The target was the sulfur carrier subunit of molybdopterin synthase from Acidobacteriota, a small protein that supplies sulfur for making the molybdenum cofactor. Its binding site spanned a face of strands, a short helical stretch and the neighboring loops. The binder was a nanobody of 125 residues.

Target sequence: MALVFHIPSPLRVFAEGKAEVILEVPAATMGEALAALWTRHPGLRDRIVTEQGEVRQYVNIFVGDGNIRDLAGLATPVLDGCEIMIVPSVAGGKN

Starting nanobody: QVQLVESGGGSVQAGGSLRLSCVASGDTSDIYIVGWFRQAPGKEREGVAALNTRRGSTYYADSVKGRFTVSLDNAKNTVYLQMNSLKPEDTALYYCAASDLGPSTGLNEAFYAYWGQGTQVTVSA

Co-folded model of the target and the binder:
């Protein structure tokens, strides 16, 4: 099973400078997928989730085009070859 | 910081053509996708076309496929949107946007961190 994480520019220092992190791990849910991400790149965890494991208010996580806040949150299913986007919700300019 | 400036908008008759330009300045080293979005009066902003600057892949909304072409001039740091066979329903404010994310599809505006001010396109019947 392969998962593709797209890492925004400000977080790449915590992912060895990579814009994409590809993990071959079993994961059924977004929560399990993110846990695998922290295992490989521990520095990302505090930037994305709280100490309670909840996604920070200013971070959005997409599986494909779907924001998990509009789905089942961390229980949202993930599939082989899915793309997971980590998106800061605050940006300059017109958004 | 990335700044985007659109140009090339204007008024044309239905069936005509326009070419929009988006010039990027500042630190573009982390930009992976540049996209075009549009917003007609009273409507939600929608994705039109996008180009992945690393892989060269392109994405188009169904409503413009076959009529619009997105392209890149790396030497000028400029992305173009060639709009052919224009229809009155293409009338909108057109925005250039850029993303530091590189998903396999690029028409979701939530992925874009940098935005231009927009250039008006008006297509008369």
């Amino acid at each position: 099973m392969a998962l593709v994480f797209h890492i925004p520019s400000p977080l790449r220092v915590f992912a060895e400078g990579k814009a994409e992190v590809i993990l071959e791990v079993p994961a059924a849910t977004m929560g399990e997928a993110l846990a695998a991400l922290w295992t490989r790149h521990p520095g990302l965890r505090d930037r994305i989730v709280t100490e309670q494991g909840e996604v920070r208010q200013y971070v959005n996580i997409f599986v494909g085009d779907g924001n998990i806040r509009d789905l089942a949150g961390l229980a949202t299913p993930v599939l082989d070859g899915c793309e997971i986007m980590i998106v800061p919700s605050v940006a300059g300019g017109k958004n | 910081q990335v700044q985007l400036v659109e140009s090339g908008g204007g008024s044309v008759q239905a069936g005509g053509s326009l070419r929009l330009s988006c010039v990027a300045s500042g630190d573009t080293s982390d930009i992976y996708i540049v996209g075009w979005f549009r917003q007609a009066p009273g409507k939600e902003r929608e994705g039109v076309a996008a180009l992945n600057t690393r892989r060269g892949s392109t994405y188009y909304a169904d409503s413009v496929k076959g009529r619009f072409t997105v392209s890149l001039d790396n030497a000028k740091n400029t992305v173009y949107l060639q709009m052919n066979s224009l229809k009155p329903e293409d009338t909108a404010l057109y925005y250039c946007a850029a993303s530091d994310l590189g998903p396999s599809t690029g028409l979701n505006e939530a992925f874009y961190a940098y935005w231009g001010q927009g250039t008006q396109v008006t297509v008369s019947a």

Numbering runs sequentially along each chain and follows no antibody scheme. Every structure and every verdict on binding came from computation, with nothing measured.

The target's strands presented nonpolar Phe62 and Met85 along with His6, Glu20 and Glu83. Ser9 and Arg12 lay in the helical stretch, and Pro8, Ala19 and Asp65 in loops. The starting nanobody met this surface mostly through its third complementarity-determining loop, CDR3, with a few contacts from CDR1, CDR2 and the framework. Each round tested substitutions on the best design so far.

## Round 1: Thr105Tyr

Predicted binding improved after Thr105Tyr. The CDR3 threonine had only grazed Asp65 of the target, whereas tyrosine packed against it. The longer, flat side chain probably covered a piece of loop that threonine could scarcely reach. Tyr105 was carried forward.

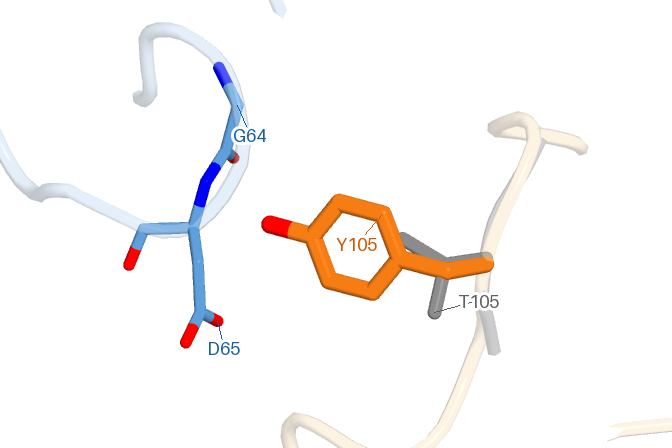
Thr105Tyr near target Gly64 and Asp65, with the old side chain gray, the new one orange and the target's residues blue. Here and below, any dashes link polar atoms that lie close in one sampled model; only those that persist from model to model count as bonds in the text.

## Round 2: Ser104Tyr

When Ser104Tyr was modeled, the complex was greatly destabilized. Ser104 in CDR3 had made two hydrogen bonds to target Glu83, one from its backbone and one from its side chain. The variant could not be placed reliably on the target. Tyrosine also carries a hydroxyl, but probably held it too far out to replace serine's. Serine stayed.

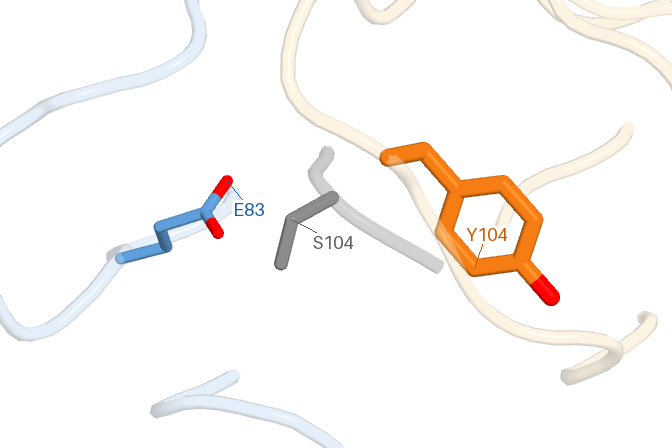
Ser104Tyr beside target Glu83, with the variant laid onto the earlier design's pose.

## Round 3: Leu101Tyr and Ser104Leu

The sequence containing Leu101Tyr and Ser104Leu was predicted to bind far more loosely. Leu101 in CDR3 had packed against the target's His6, Pro8 and Met85, but the variant had no dependable binding geometry. Tyrosine may have crowded that patch, while leucine at 104 had no hydroxyl to offer target Glu83. The two effects could not be separated, and both substitutions were dropped.

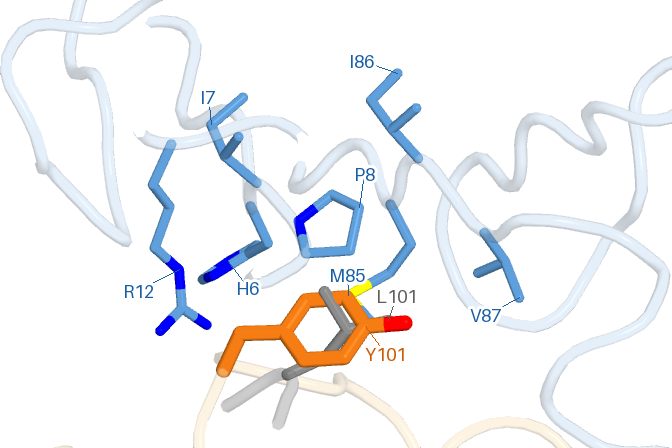
Leu101Tyr among target residues including His6, Pro8 and Met85.

## Round 4: Asp100Tyr

The computed affinity of the Asp100Tyr variant came out far behind the best design so far. Asp100 in CDR3 had packed on target Pro8 and Ser9, hydrogen-bonded to the Ser9 backbone, and used its own backbone to bond with target Arg12. With tyrosine, no convincing complex emerged. A short carboxylate is well suited to accepting hydrogen bonds from backbone amides near the start of a helix, and a bulky ring probably could not imitate it. Aspartate was retained.

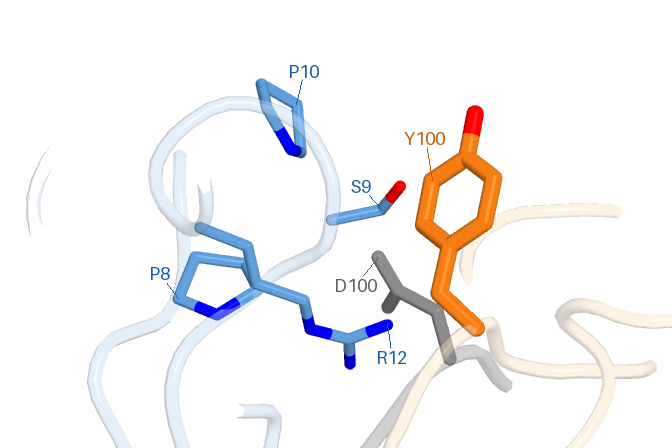
Asp100Tyr overlaid on the earlier design's pose, near target Pro8, Ser9, Pro10 and Arg12.

## Round 5: Asp100Ala and Pro103Lys

With Asp100Ala and Pro103Lys present, the binder's predicted hold loosened sharply. Its placement on the target became uncertain. Alanine removed the carboxylate that had bonded to target Ser9, while lysine put a flexible, charged chain where the CDR3 proline had rested on target Met85. Either could have been responsible, and neither was kept.

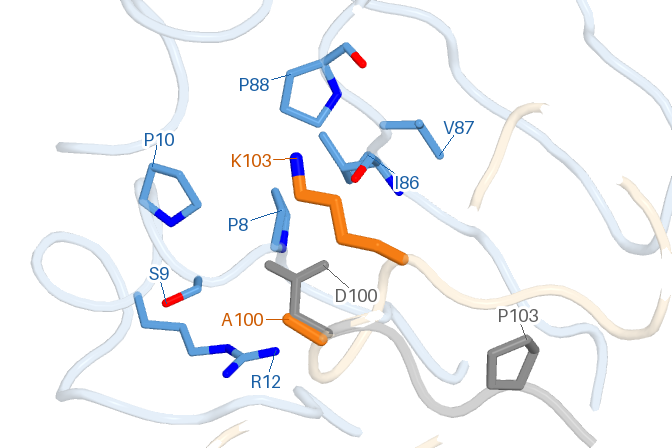
Asp100Ala and Pro103Lys laid onto the earlier design's pose, with target residues including Pro8, Ser9, Arg12 and Val87.

## Round 6: Pro103Val and Phe111Tyr

Modeled binding deteriorated severely after Pro103Val and Phe111Tyr. Both original CDR3 residues had packed on target Met85, and Phe111 also on target Phe62. The variant yielded no trustworthy arrangement. Valine may have relaxed a bend held by proline, or tyrosine may have pushed a hydroxyl into a nonpolar contact. The pair was discarded without showing which mattered.

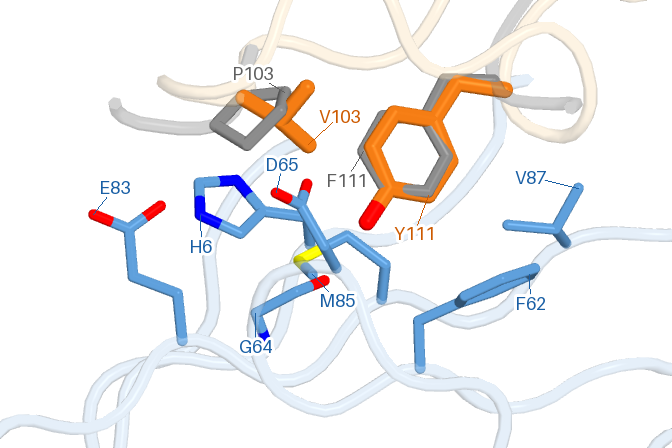
Pro103Val and Phe111Tyr with target residues including His6, Phe62 and Met85.

## Round 7: Asp100Glu and Tyr105Val

Modeling Asp100Glu together with Tyr105Val strongly destabilized the complex. No reliable pose remained. Glutamate kept the charge near target Ser9 but moved it outward by one carbon, while valine gave up the ring that had packed on target Asp65. Since the similarly sized threonine had been tolerated at 105, glutamate was the likelier cause, although it was not tested alone. Both were rejected.

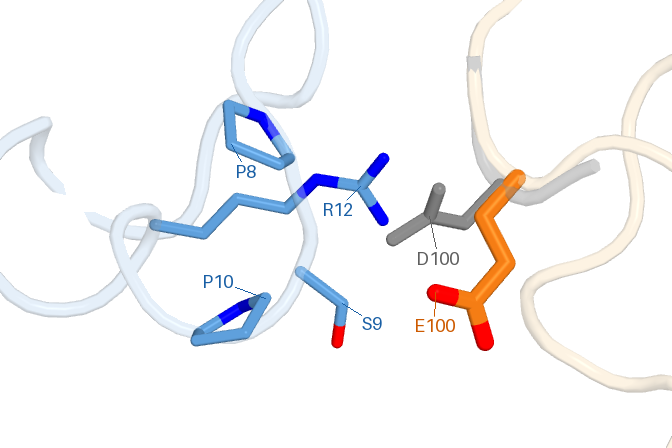
Asp100Glu near target Pro8, Ser9, Pro10 and Arg12.

## Round 8: Gly102Ala

The sequence containing Gly102Ala bound more loosely in the prediction. This CDR3 glycine had brushed the target's His6 and Glu20, and alanine did the same while also brushing Glu83. These faint contacts did not explain the loss. The loop may have needed a backbone conformation that glycine adopts more easily, and Gly102 stayed.

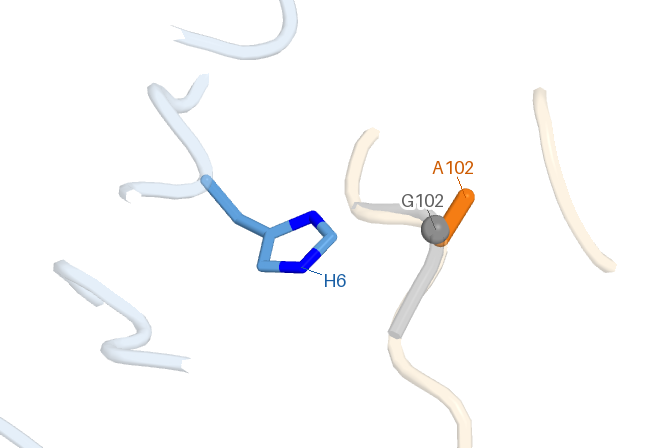
Gly102Ala next to target His6.

## Round 9: Tyr32Met and Gly106Ala

The variant with Tyr32Met and Gly106Ala came out ahead in predicted affinity. Tyr32 in CDR1 had packed on target Ala19, whereas methionine only skimmed Ala19 and Arg12. Position 106 in CDR3 made no lasting target contact with either residue. Elsewhere, the binder's Asp100 gained another hydrogen bond to target Ser9. A small adjustment of the loops might explain the gain, but neither substitution could take sole credit. Both were carried forward.

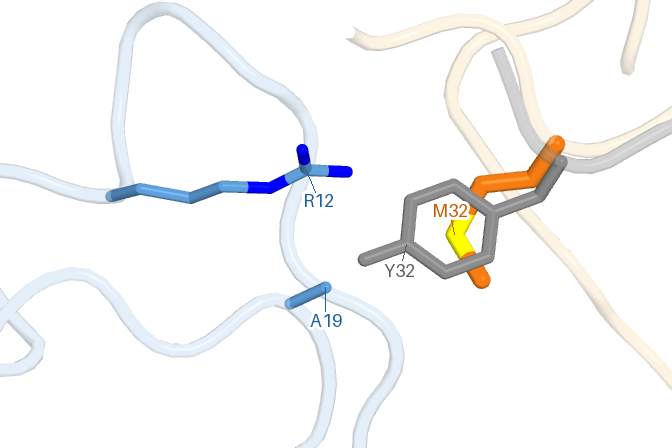
Tyr32Met near target Arg12 and Ala19.

## Round 10: Asp100Leu

With Asp100Leu in place, the binder's modeled hold became much looser. Aspartate's packing and hydrogen bonds around target Pro8, Ser9 and Arg12 gave way to an unresolved binding mode. Leucine is branched like aspartate and not much larger, but its side chain cannot hydrogen-bond. This suggested that the position needed polar chemistry as well as fit. Asp100 remained.

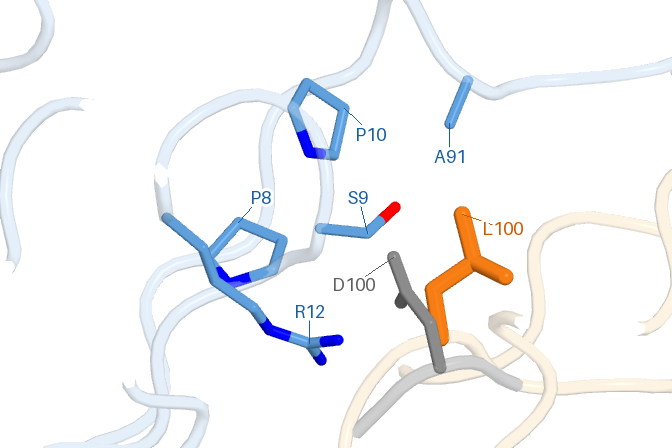
Asp100Leu with target Pro8, Ser9, Pro10, Arg12 and Ala91.

## Round 11: Ile33Thr

Computed binding improved after Ile33Thr. Neither side chain at this CDR1 position made steady contact with the target. However, the binder's neighboring Met32 now packed on target Ala19, and its Pro103 on target His6. The smaller, more polar threonine presumably acted indirectly, by letting the loops settle closer. Thr33 joined the best design so far.

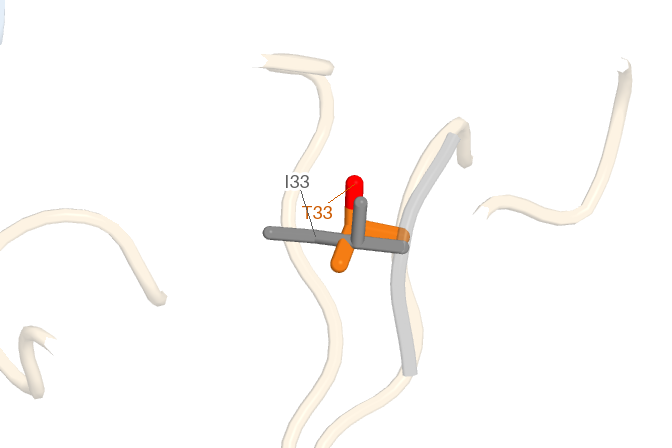
Ile33Thr, with no target residue close enough to be drawn.

## Round 12: Thr33Ile and Glu109Pro

When Thr33Ile and Glu109Pro were modeled, the complex was destabilized. Neither position engaged the target consistently, before or after. Restoring isoleucine undid the previous round's substitution, which could account for the decline. Proline might also have constrained CDR3, but its share was unknown. Thr33 and Glu109 were kept.

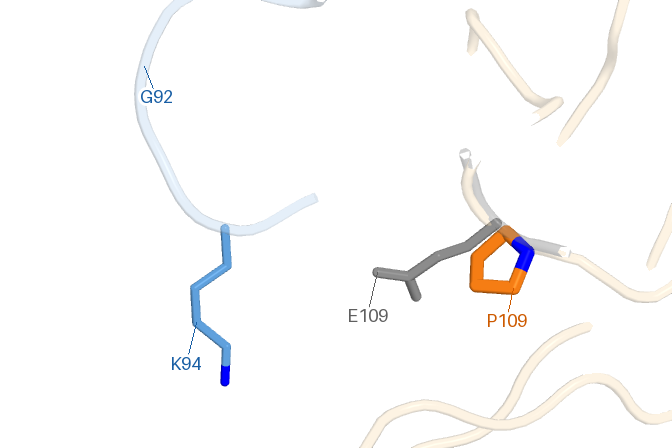
Glu109Pro near target Gly92 and Lys94.

## Round 13: Ser104Gln and Glu109Ser

The sequence containing Ser104Gln and Glu109Ser was expected to bind much more loosely. It could not be positioned with confidence. Glu109 had no regular target partner, so suspicion fell on the loss of Ser104 and its bonds to target Glu83. Glutamine can donate hydrogen bonds but was probably too long here, although a contribution from Glu109Ser could not be excluded. Neither was adopted.

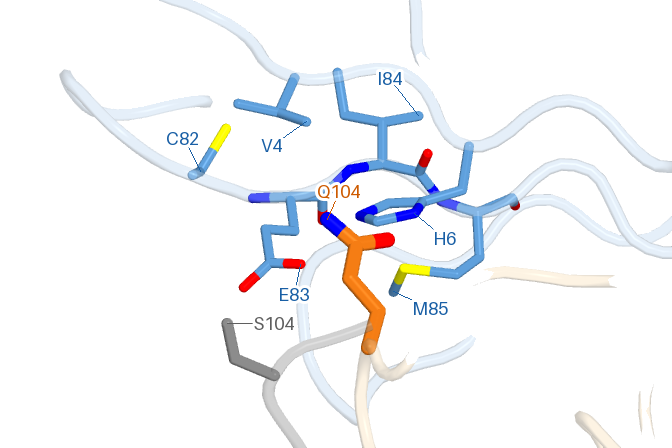
Ser104Gln superimposed on the earlier design's pose, with target residues including His6, Glu83 and Met85.

## Round 14: Thr53Ile

The predicted affinity of the Thr53Ile variant came out about even with the best design so far. This CDR2 position had no persistent target contact with either side chain. The binder's Asp30 lost its hydrogen bond to target Ser9, apparently at little net cost. With no clear gain, Thr53 stayed.

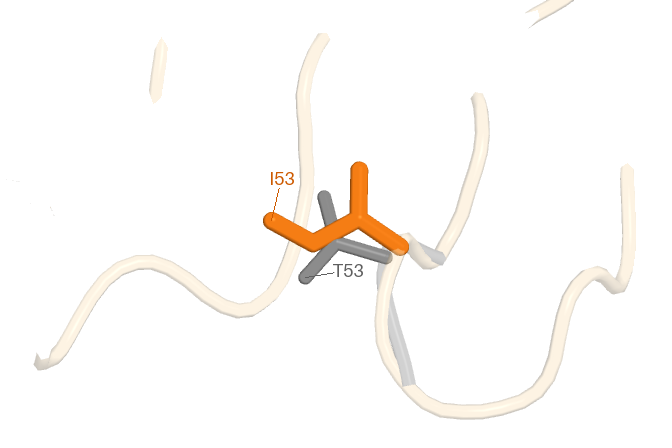
Thr53Ile, with no target residue near enough to appear.

## Round 15: Ser104Pro

With Ser104Pro present, the binder's computed hold loosened greatly. Proline packed on target Glu83 but, lacking both a hydroxyl and a backbone amide hydrogen, made neither of serine's hydrogen bonds. The binder's Tyr105 and Phe111 gained packing on target Gly64 and Val87, respectively, while its Leu101 lost target Met85 and its Pro103 lost target His6. The new packing evidently could not compensate, and serine was retained.

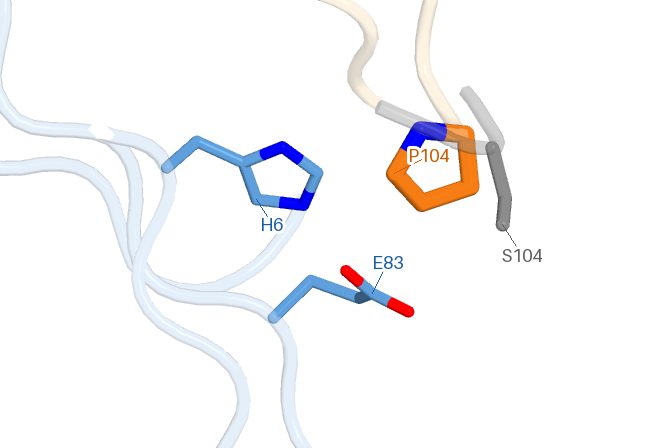
Ser104Pro beside target His6 and Glu83.

## Round 16: Leu101Gly

Predicted binding deteriorated drastically after Leu101Gly. Glycine removed the side chain that had spanned the target's His6, Pro8 and Met85, and no credible pose was found. It probably left that patch unfilled and made the loop more flexible as well. Leu101 was kept.

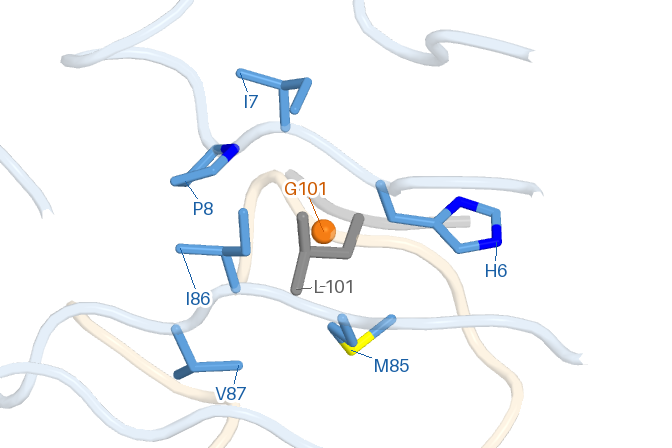
Leu101Gly among target residues including His6, Pro8 and Met85.

## The resulting design

The best design overall came from round 11 and carried Tyr32Met, Ile33Thr, Thr105Tyr and Gly106Ala. It was predicted to bind far better than the starting nanobody, with a confidently modeled interface.

Final sequence: QVQLVESGGGSVQAGGSLRLSCVASGDTSDIMTVGWFRQAPGKEREGVAALNTRRGSTYYADSVKGRFTVSLDNAKNTVYLQMNSLKPEDTALYYCAASDLGPSYALNEAFYAYWGQGTQVTVSA

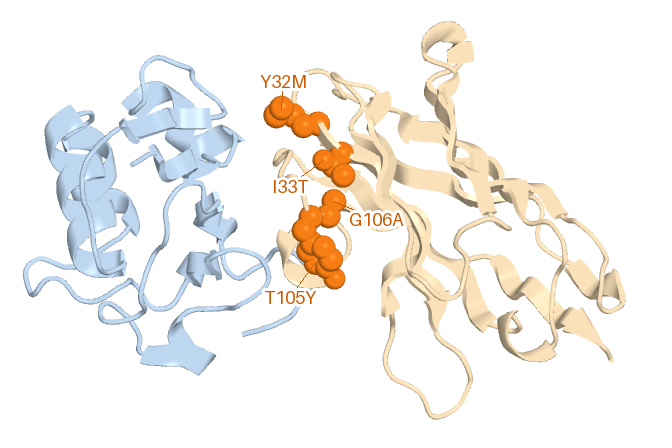
The whole final complex, with the target pale blue, the binder pale orange and the side chains that differ from the start as orange spheres.

## What this target wanted

The predictions favored a CDR3 with two short polar anchors: Asp100 against the target's Ser9 and Arg12, and Ser104 against its Glu83. They also favored nonpolar packing around target Met85, supplied by the binder's Leu101, Pro103 and Phe111, with Phe111 also covering target Phe62. Among these three, only Leu101 was tested alone. Glycine was preferred to alanine at binder position 102.

Around this core, the predictions favored tyrosine at 105 to pack on target Asp65, threonine over isoleucine at 33, and Met32 with Ala106 as a pair. The binder's Arg55 salt bridge to target Glu20 and its Asn108 hydrogen bonding to target Asp65 persisted but were never probed.

The changes to avoid, according to the models, were enlarging either anchor, removing its hydrogen-bonding groups, or stripping away the leucine side chain at 101. The predicted gains came from leaving that core intact and adjusting the residues around it.